The target was a YfiR family protein from Brevundimonas sp.

Target sequence: MRRRSLLLLSMAVLSIAGGPVQARQAAPADAAARAAIIYNFTRFSSWGADRFAAPSSPVVLCVHPQHVLATHLAGFDGRPVGDRTLRVRRTADFDRGCHAAVVGAADANPQTLASLARNGVLTIGDARGFITHGAIGLITVGRQIRFEINNRVARDAGVALSSRLLRLAVVVR

Starting minibinder: MRRYGGLREFYSDEELRAAEEFLEERIREHGDAEARRALELLRSGRAESFSPDFFEGFYFDFQEWEQRRARQ

A model of the two together, with the target as the first chain:
Amino acid sequence: MRRRSLLLLSMAVLSIAGGPVQARQAAPADAAARAAIIYNFTRFSSWGADRFAAPSSPVVLCVHPQHVLATHLAGFDGRPVGDRTLRVRRTADFDRGCHAAVVGAADANPQTLASLARNGVLTIGDARGFITHGAIGLITVGRQIRFEINNRVARDAGVALSSRLLRLAVVVR
Amino acid sequence: MRRYGGLREFYSDEELRAAEEFLEERIREHGDAEARRALELLRSGRAESFSPDFFEGFYFDFQEWEQRRARQ
């Protein structure tokens, strides 16, 4: 039995009579789609064995508790990632205990993203220009959720991205 | 109930037919029971979006399928 709600992919930007564009955050179903895609990024990524205490240790995905995706990502806690499981950690403090992190726009600055990469963290976000310093950027092309990759940032973090993931990115740097 | 239902608020008919073609191909080639359930829901007009299970299970395969289709 499915526990998840329906998904919406509409990313329409509403312009009202010359006023500032109010970019609506994605509808709840669109957030669920993004969370599912992010879960699959972890399945298509590898970390060195030294990032884990044991063969059974989880892959840890960190997200700020107030991030719009936090509740949807929490629904993937315990899902398989290779021979491991996903642990979704809702925290304001991202550190080396994170294998991947969903980085909100407020924290998507060069210093923060570089620090996470130095700590071996795969960074994921949707801020404009995210892959200038981050590893995987969610973007919209037409009405579709797509993504772009900075593979140098991923490799600098010690994270190997599968060839399948790289082939599907709109841009690979 | 209208074909595709509330999905049309968010997707073009072209996008929905592409998803339908993809799922039909999965059923033909693999007998994929999950693809059958997804196709049934898509055609029913009761869905308001693709399910999270579609994005979890099919998103990457669908993107690859579309890439191959565009190169023909």

All structures here were predicted, and every binding outcome was computed from them rather than measured.

Step 1 made P52L/Y59F, and the binder was predicted to attach far more firmly. P52 had only grazed target A32 and A36, whereas L52 rested against target A32 and F76. F59 lost the tyrosine's hydrogen bond to the target's I145 backbone and lay against target I37 and F147. The pose also shifted, bringing binder F10 to target A29 and binder E48 to target P28 and H72, while binder Q67 lost its hydrogen bond to the target's R167 backbone. The gain may have come from this wider footprint, and the variant became the incumbent.

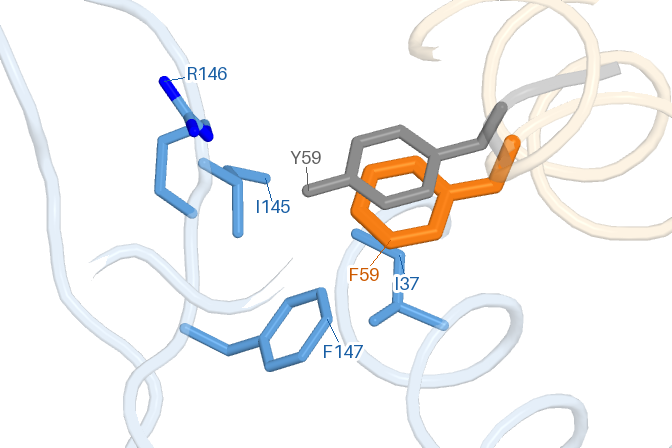
Y59F beside target I37, I145 and F147, with the old side chain gray, the new one orange and target residues blue. Only one of the repeated predictions is pictured each time, with dashes for its possible hydrogen bonds; the text counts only contacts that most of the models share.

Step 2, F59Y/F60L, appeared to boost predicted binding. The restored tyrosine regained its hydrogen bond to the target's I145 backbone while staying against target I37 and F147. The smaller L60 gave up target N40, F41 and F147, kept F44, L165 and L168, and added R164. Binder Q63 also settled against target L168. The hydroxyl, a better fit for leucine, or both could explain the gain, and both changes were kept.

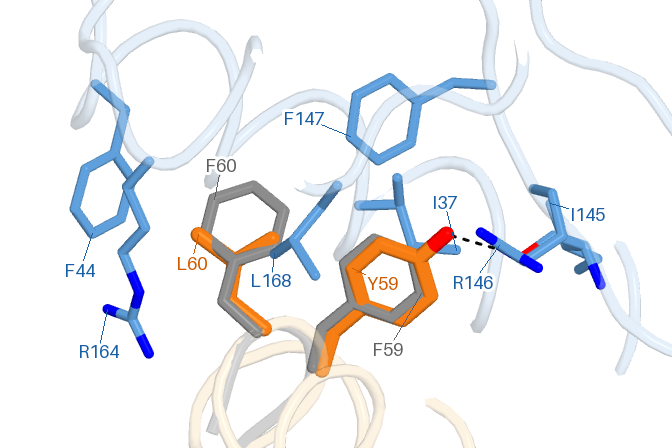
F59Y/F60L among target I37, F44, I145, F147, R164 and L168.

As a result of F55Q/Q67A in step 3, much of the modelled affinity was lost. In the incumbent, F55 covered target A33 and I37, while Q67 only brushed target R146 and L168. The variant could not be placed reliably, so its contacts were unknown. Putting a polar amide over a nonpolar patch seemed the likelier cause, and the incumbent stayed.

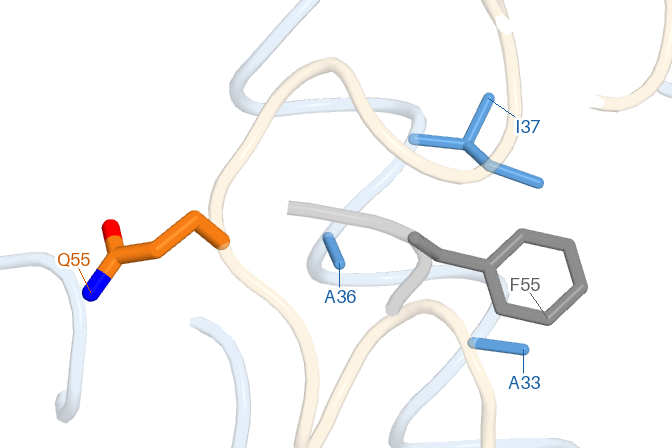
F55Q laid onto the incumbent's pose, near target A33, A36 and I37.

With E48Y/E64R in place at step 4, predicted binding fell sharply. Binder E48 had touched target P28 and hydrogen-bonded to H72, and binder E64 had formed a salt bridge with target R164. No dependable pose emerged. Arginine at 64 would set like charges side by side, though losing the glutamate at 48 may also have mattered. Neither change was kept.

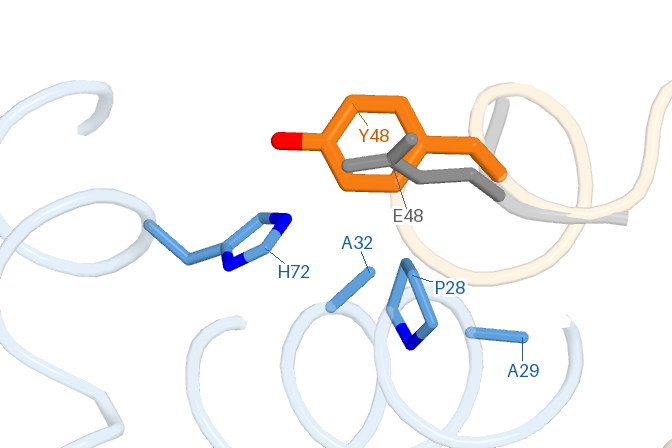
E48Y overlaid on the incumbent's pose, near target P28, A29, A32 and H72.

Carrying L52R/Q63L in step 5, the binder was expected to hold the target more firmly. R52 made only glancing contact with target A32, A36 and F76, so the close packing of L52 was apparently dispensable. L63 traded the glutamine's hydrogen bond to target R146 for packing against that residue and stayed on target L168. Leucine may suit a surface formed by another leucine and an arginine's nonpolar stem, but its effect was not isolated. This variant became the incumbent.

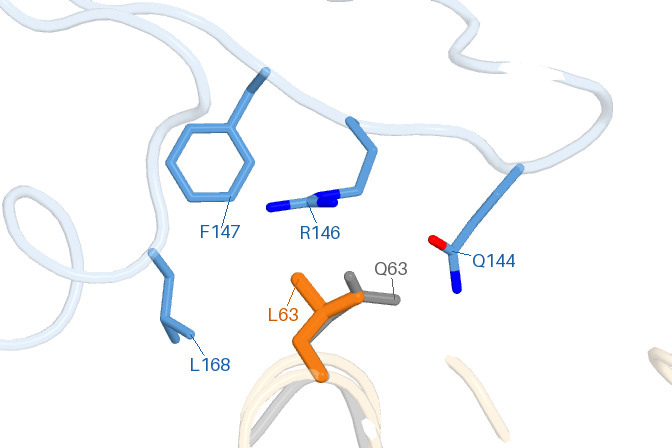
Q63L beside target Q144, R146, F147 and L168.

In the predictions for step 6, Y59I/L60Q appeared to compromise binding severely. Isoleucine lacked both the ring that had lain on target I37 and F147 and the hydroxyl that had reached the target's I145 backbone. Glutamine put a polar group where L60 had nestled among target F44, L165 and L168. Either could explain why the variant found no reliable placement, and it was dropped.

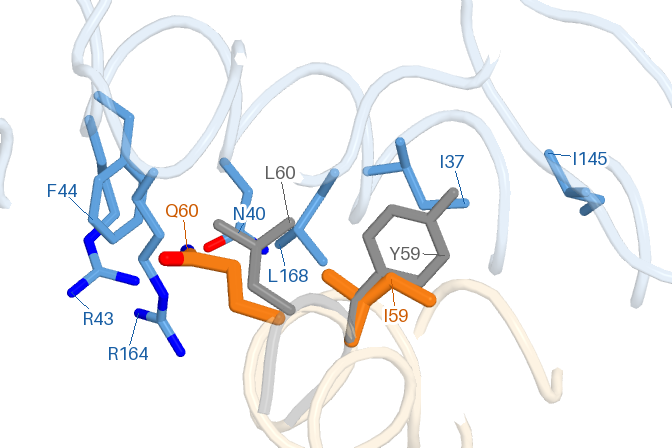
Y59I/L60Q laid onto the incumbent's pose, among target I37, N40, F44, I145 and L168.

Step 7 made S51P/E56L, and a large share of the computed affinity was lost as a result. P51 kept the serine's contact with target A29 but not with A33, and binder E48 came away from target P28. L56 still lay against target Y39 and F76 and kept its backbone hydrogen bond to target N40, but the salt bridge to target R79 was gone. The missing charge, strain from a proline within the binding helix, or both were plausible causes. The incumbent was retained.

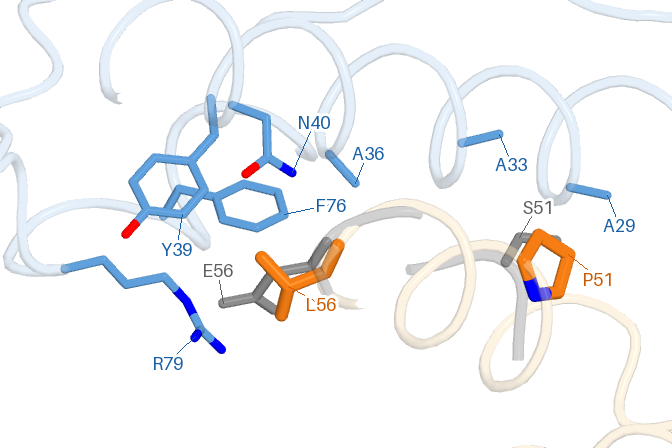
S51P/E56L beside target A29, A33, Y39, N40, F76 and R79.

With F55I/Y59Q in place at step 8, modelled binding dropped steeply. The incumbent's F55 and Y59 both leaned on target I37, with F55 also covering target A33 and Y59 reaching target F147. Without these rings the binder had no trustworthy pose. Isoleucine kept position 55 nonpolar, but the accompanying Q59 left it unclear whether that could suffice. The pair was discarded.

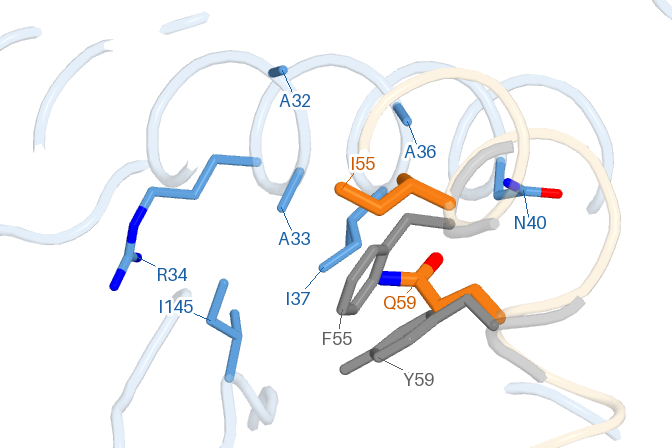
F55I/Y59Q overlaid on the incumbent's pose, near target A33, A36, I37, N40 and I145.

Carrying Y59K/F62L in step 9, the binder was predicted to attach far less firmly, and its position on the target was uncertain. F62 had merely skimmed target Q144, whereas Y59 had both packed against the target and hydrogen-bonded to its I145 backbone. Lysine was therefore the stronger suspect, since a flexible, charged side chain is a poor substitute for a ring against target I37 and F147. The incumbent stood.

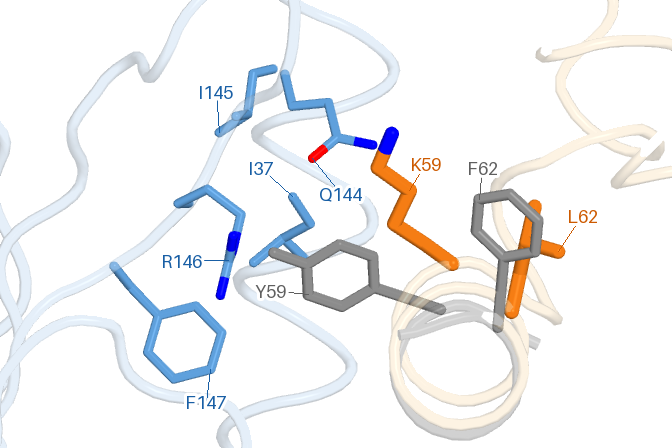
Y59K/F62L beside target I37, Q144, I145 and F147.

Step 10, Y59R/L60D, appeared to weaken predicted binding greatly. It put charges at neighbouring positions that had faced largely nonpolar target residues, I37 and F147 for Y59 and F44, L165 and L168 for L60. No credible pose was found. Stripping water from charged groups is costly, and nearby target R164 apparently could not make up for that by pairing with the aspartate. Neither change was carried forward.

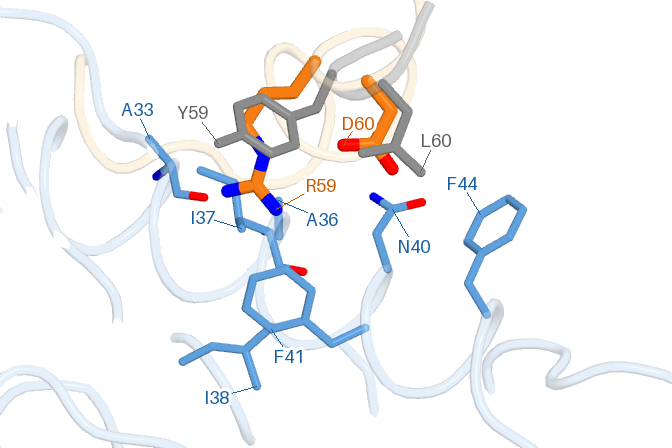
Y59R/L60D laid onto the incumbent's pose, near target I37, N40, F41 and F44.

As a result of E48Y/L60Q in step 11, expected affinity suffered a large loss. The changes removed the carboxylate that had bonded to target H72 and the leucine that had sat against target F44, L165 and L168, and the variant could not be positioned with confidence. Each change had already appeared in an unfavorable pair, but never alone, so the blame could not be divided. The incumbent remained.

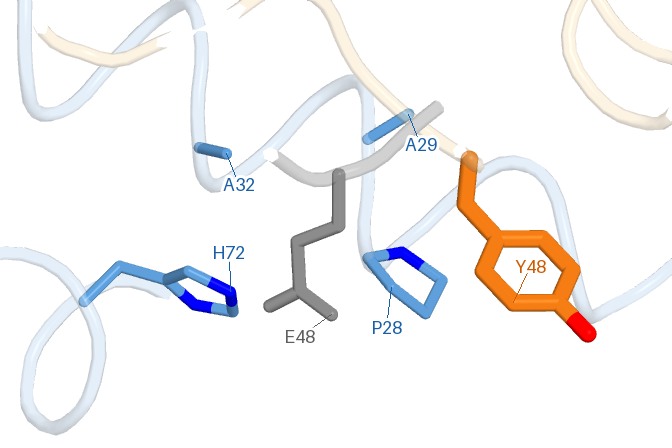
E48Y superimposed on the incumbent's pose, beside target P28, A29, A32 and H72.

With R52F/F55Q in place at step 12, computed binding fell a long way. R52 had been only lightly engaged, but F55 had covered target A33 and I37, and neither replacement held a steady contact. The pose shifted, and binder E48 and S51 lost their hold on target P28, H72 and A29. New contacts from binder Y59, L60 and Q67 to target I145, N40 and R167, respectively, did not compensate. As in step 3, losing the ring at 55 was the likely cause, and the variant was set aside.

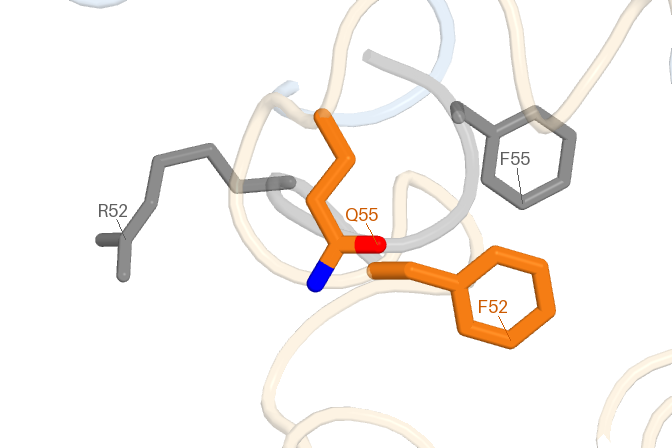
R52F/F55Q with the old binder laid onto the new pose and no target residue close enough to draw.

Carrying L60F/E64I in step 13, the binder was expected to attach less firmly. F60 reached target N40, F41 and F147 again, as in the starting design, but gave up the leucine's contact with target R164. I64 stayed on target L168 and lost both the packing and the salt bridge with R164. The broader reach of phenylalanine either brought no benefit or failed to offset the lost charge pair. The incumbent was kept.

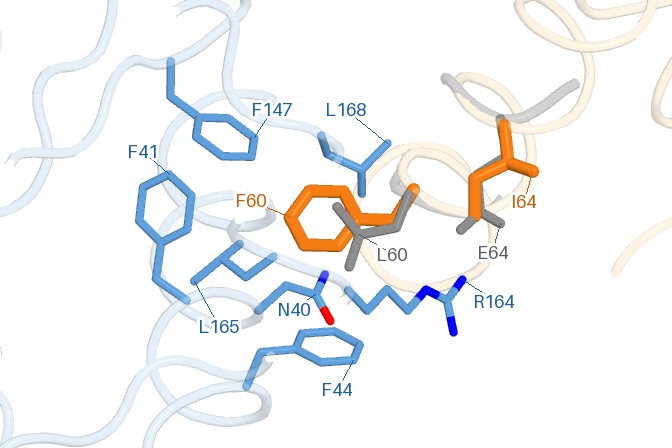
L60F/E64I among target N40, F41, F44, F147, R164, L165 and L168.

In the modelling for step 14, F55D/E64Y appeared to compromise binding heavily. Aspartate put a short, charged side chain where F55 had covered target A33 and I37, and tyrosine could not reproduce the salt bridge between E64 and target R164. The variant had no reliable pose. Both losses could have contributed, in line with earlier changes at these positions, and it was not adopted.

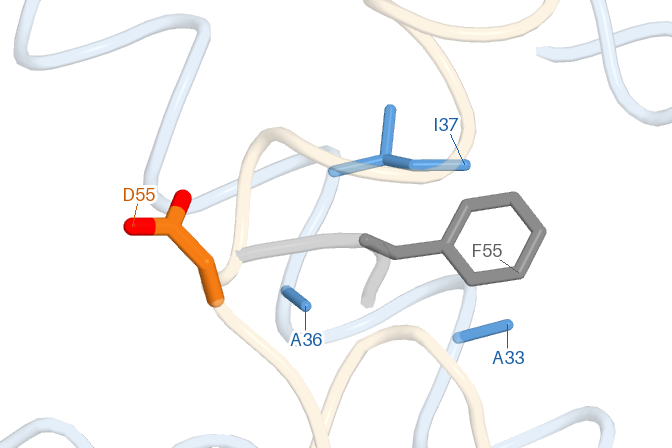
F55D laid onto the incumbent's pose, near target A33, A36 and I37.

Step 15 made Y11H/A47R, and predicted affinity was lost as a result. Y11, in a binder loop, had lightly touched target A29, A33 and R143, while H11 grazed only R143. A47 had brushed target A29, and R47 found no lasting partner. Binder E48 and S51 also lost their packing against target P28 and A29, which suggested that these marginal positions helped seat that end of the binding helix. The incumbent stayed.

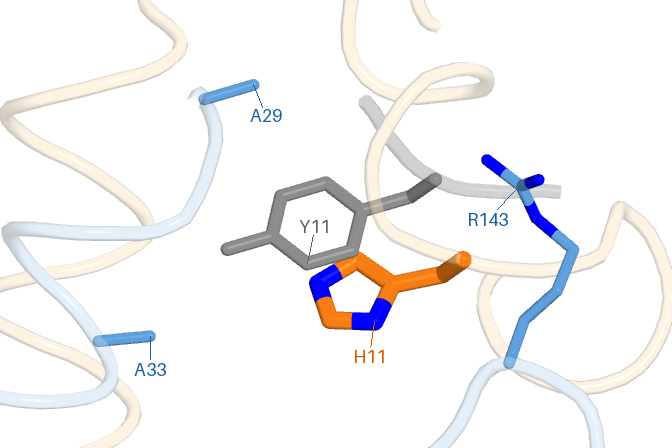
Y11H beside target A29, A33 and R143.

With E48R/L63F in place at step 16, modelled binding fell. R48 lost the glutamate's hydrogen bond to target H72 and only skirted that residue and target P28, A29 and A32. F63 stayed on target R146 but lay against Q144 instead of L168, exchanging a nonpolar partner for a polar one. Either change could account for the decline, and neither was kept.

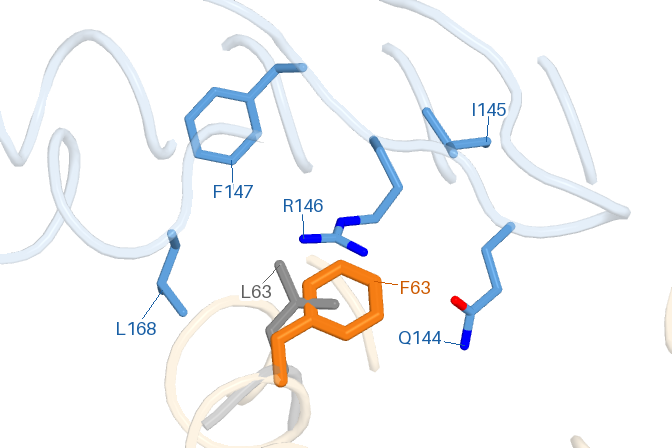
L63F beside target Q144, R146, F147 and L168.

The best design overall was the incumbent from step 5. It differed from the start by P52R/F60L/Q63L, had a confidently modelled interface, and was predicted to bind far better than the starting minibinder.

Final sequence: MRRYGGLREFYSDEELRAAEEFLEERIREHGDAEARRALELLRSGRAESFSRDFFEGFYLDFLEWEQRRARQ

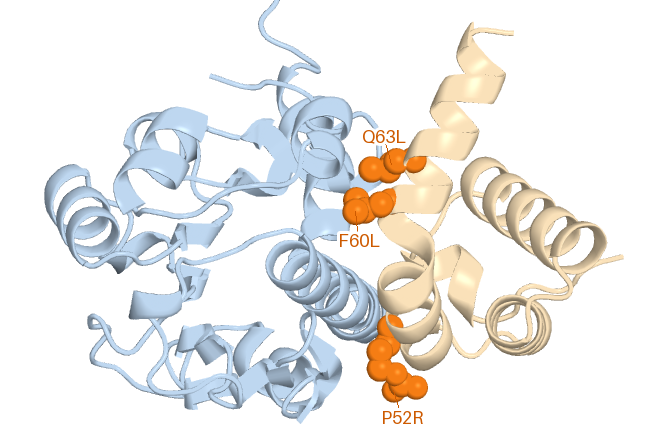
The whole final complex, with the target pale blue, the binder pale orange and side chains that differ from the start as orange spheres.

The predictions favored a binder whose fourth helix presented a nonpolar core flanked by acidic residues. The core called for phenylalanine at 55 over target A33 and I37, an aromatic ring at 59 against target I37 and F147, and a hydrophobic side chain at 60 among target F44, L165 and L168. Tyrosine at 59 added a hydrogen bond to the target's I145 backbone, although phenylalanine was tolerated. Designs with leucine came out ahead both at 60 and at 63, which faced target R146 and L168.

Around that core, the favored design paired binder E48 with target H72, E56 with target R79, and D61 and E64 with target R164, while binder S51 sat against target A29 and A33. Position 52 accepted either leucine or arginine. Since changes always came in pairs, and D61 was never varied, these individual preferences remained inferences. The predictions argued against replacing the core residues at 55, 59 or 60 with glutamine or charged side chains, giving up the glutamates at 48, 56 or 64, putting proline in the binding helix, and loosening the contacts around target P28 and A29.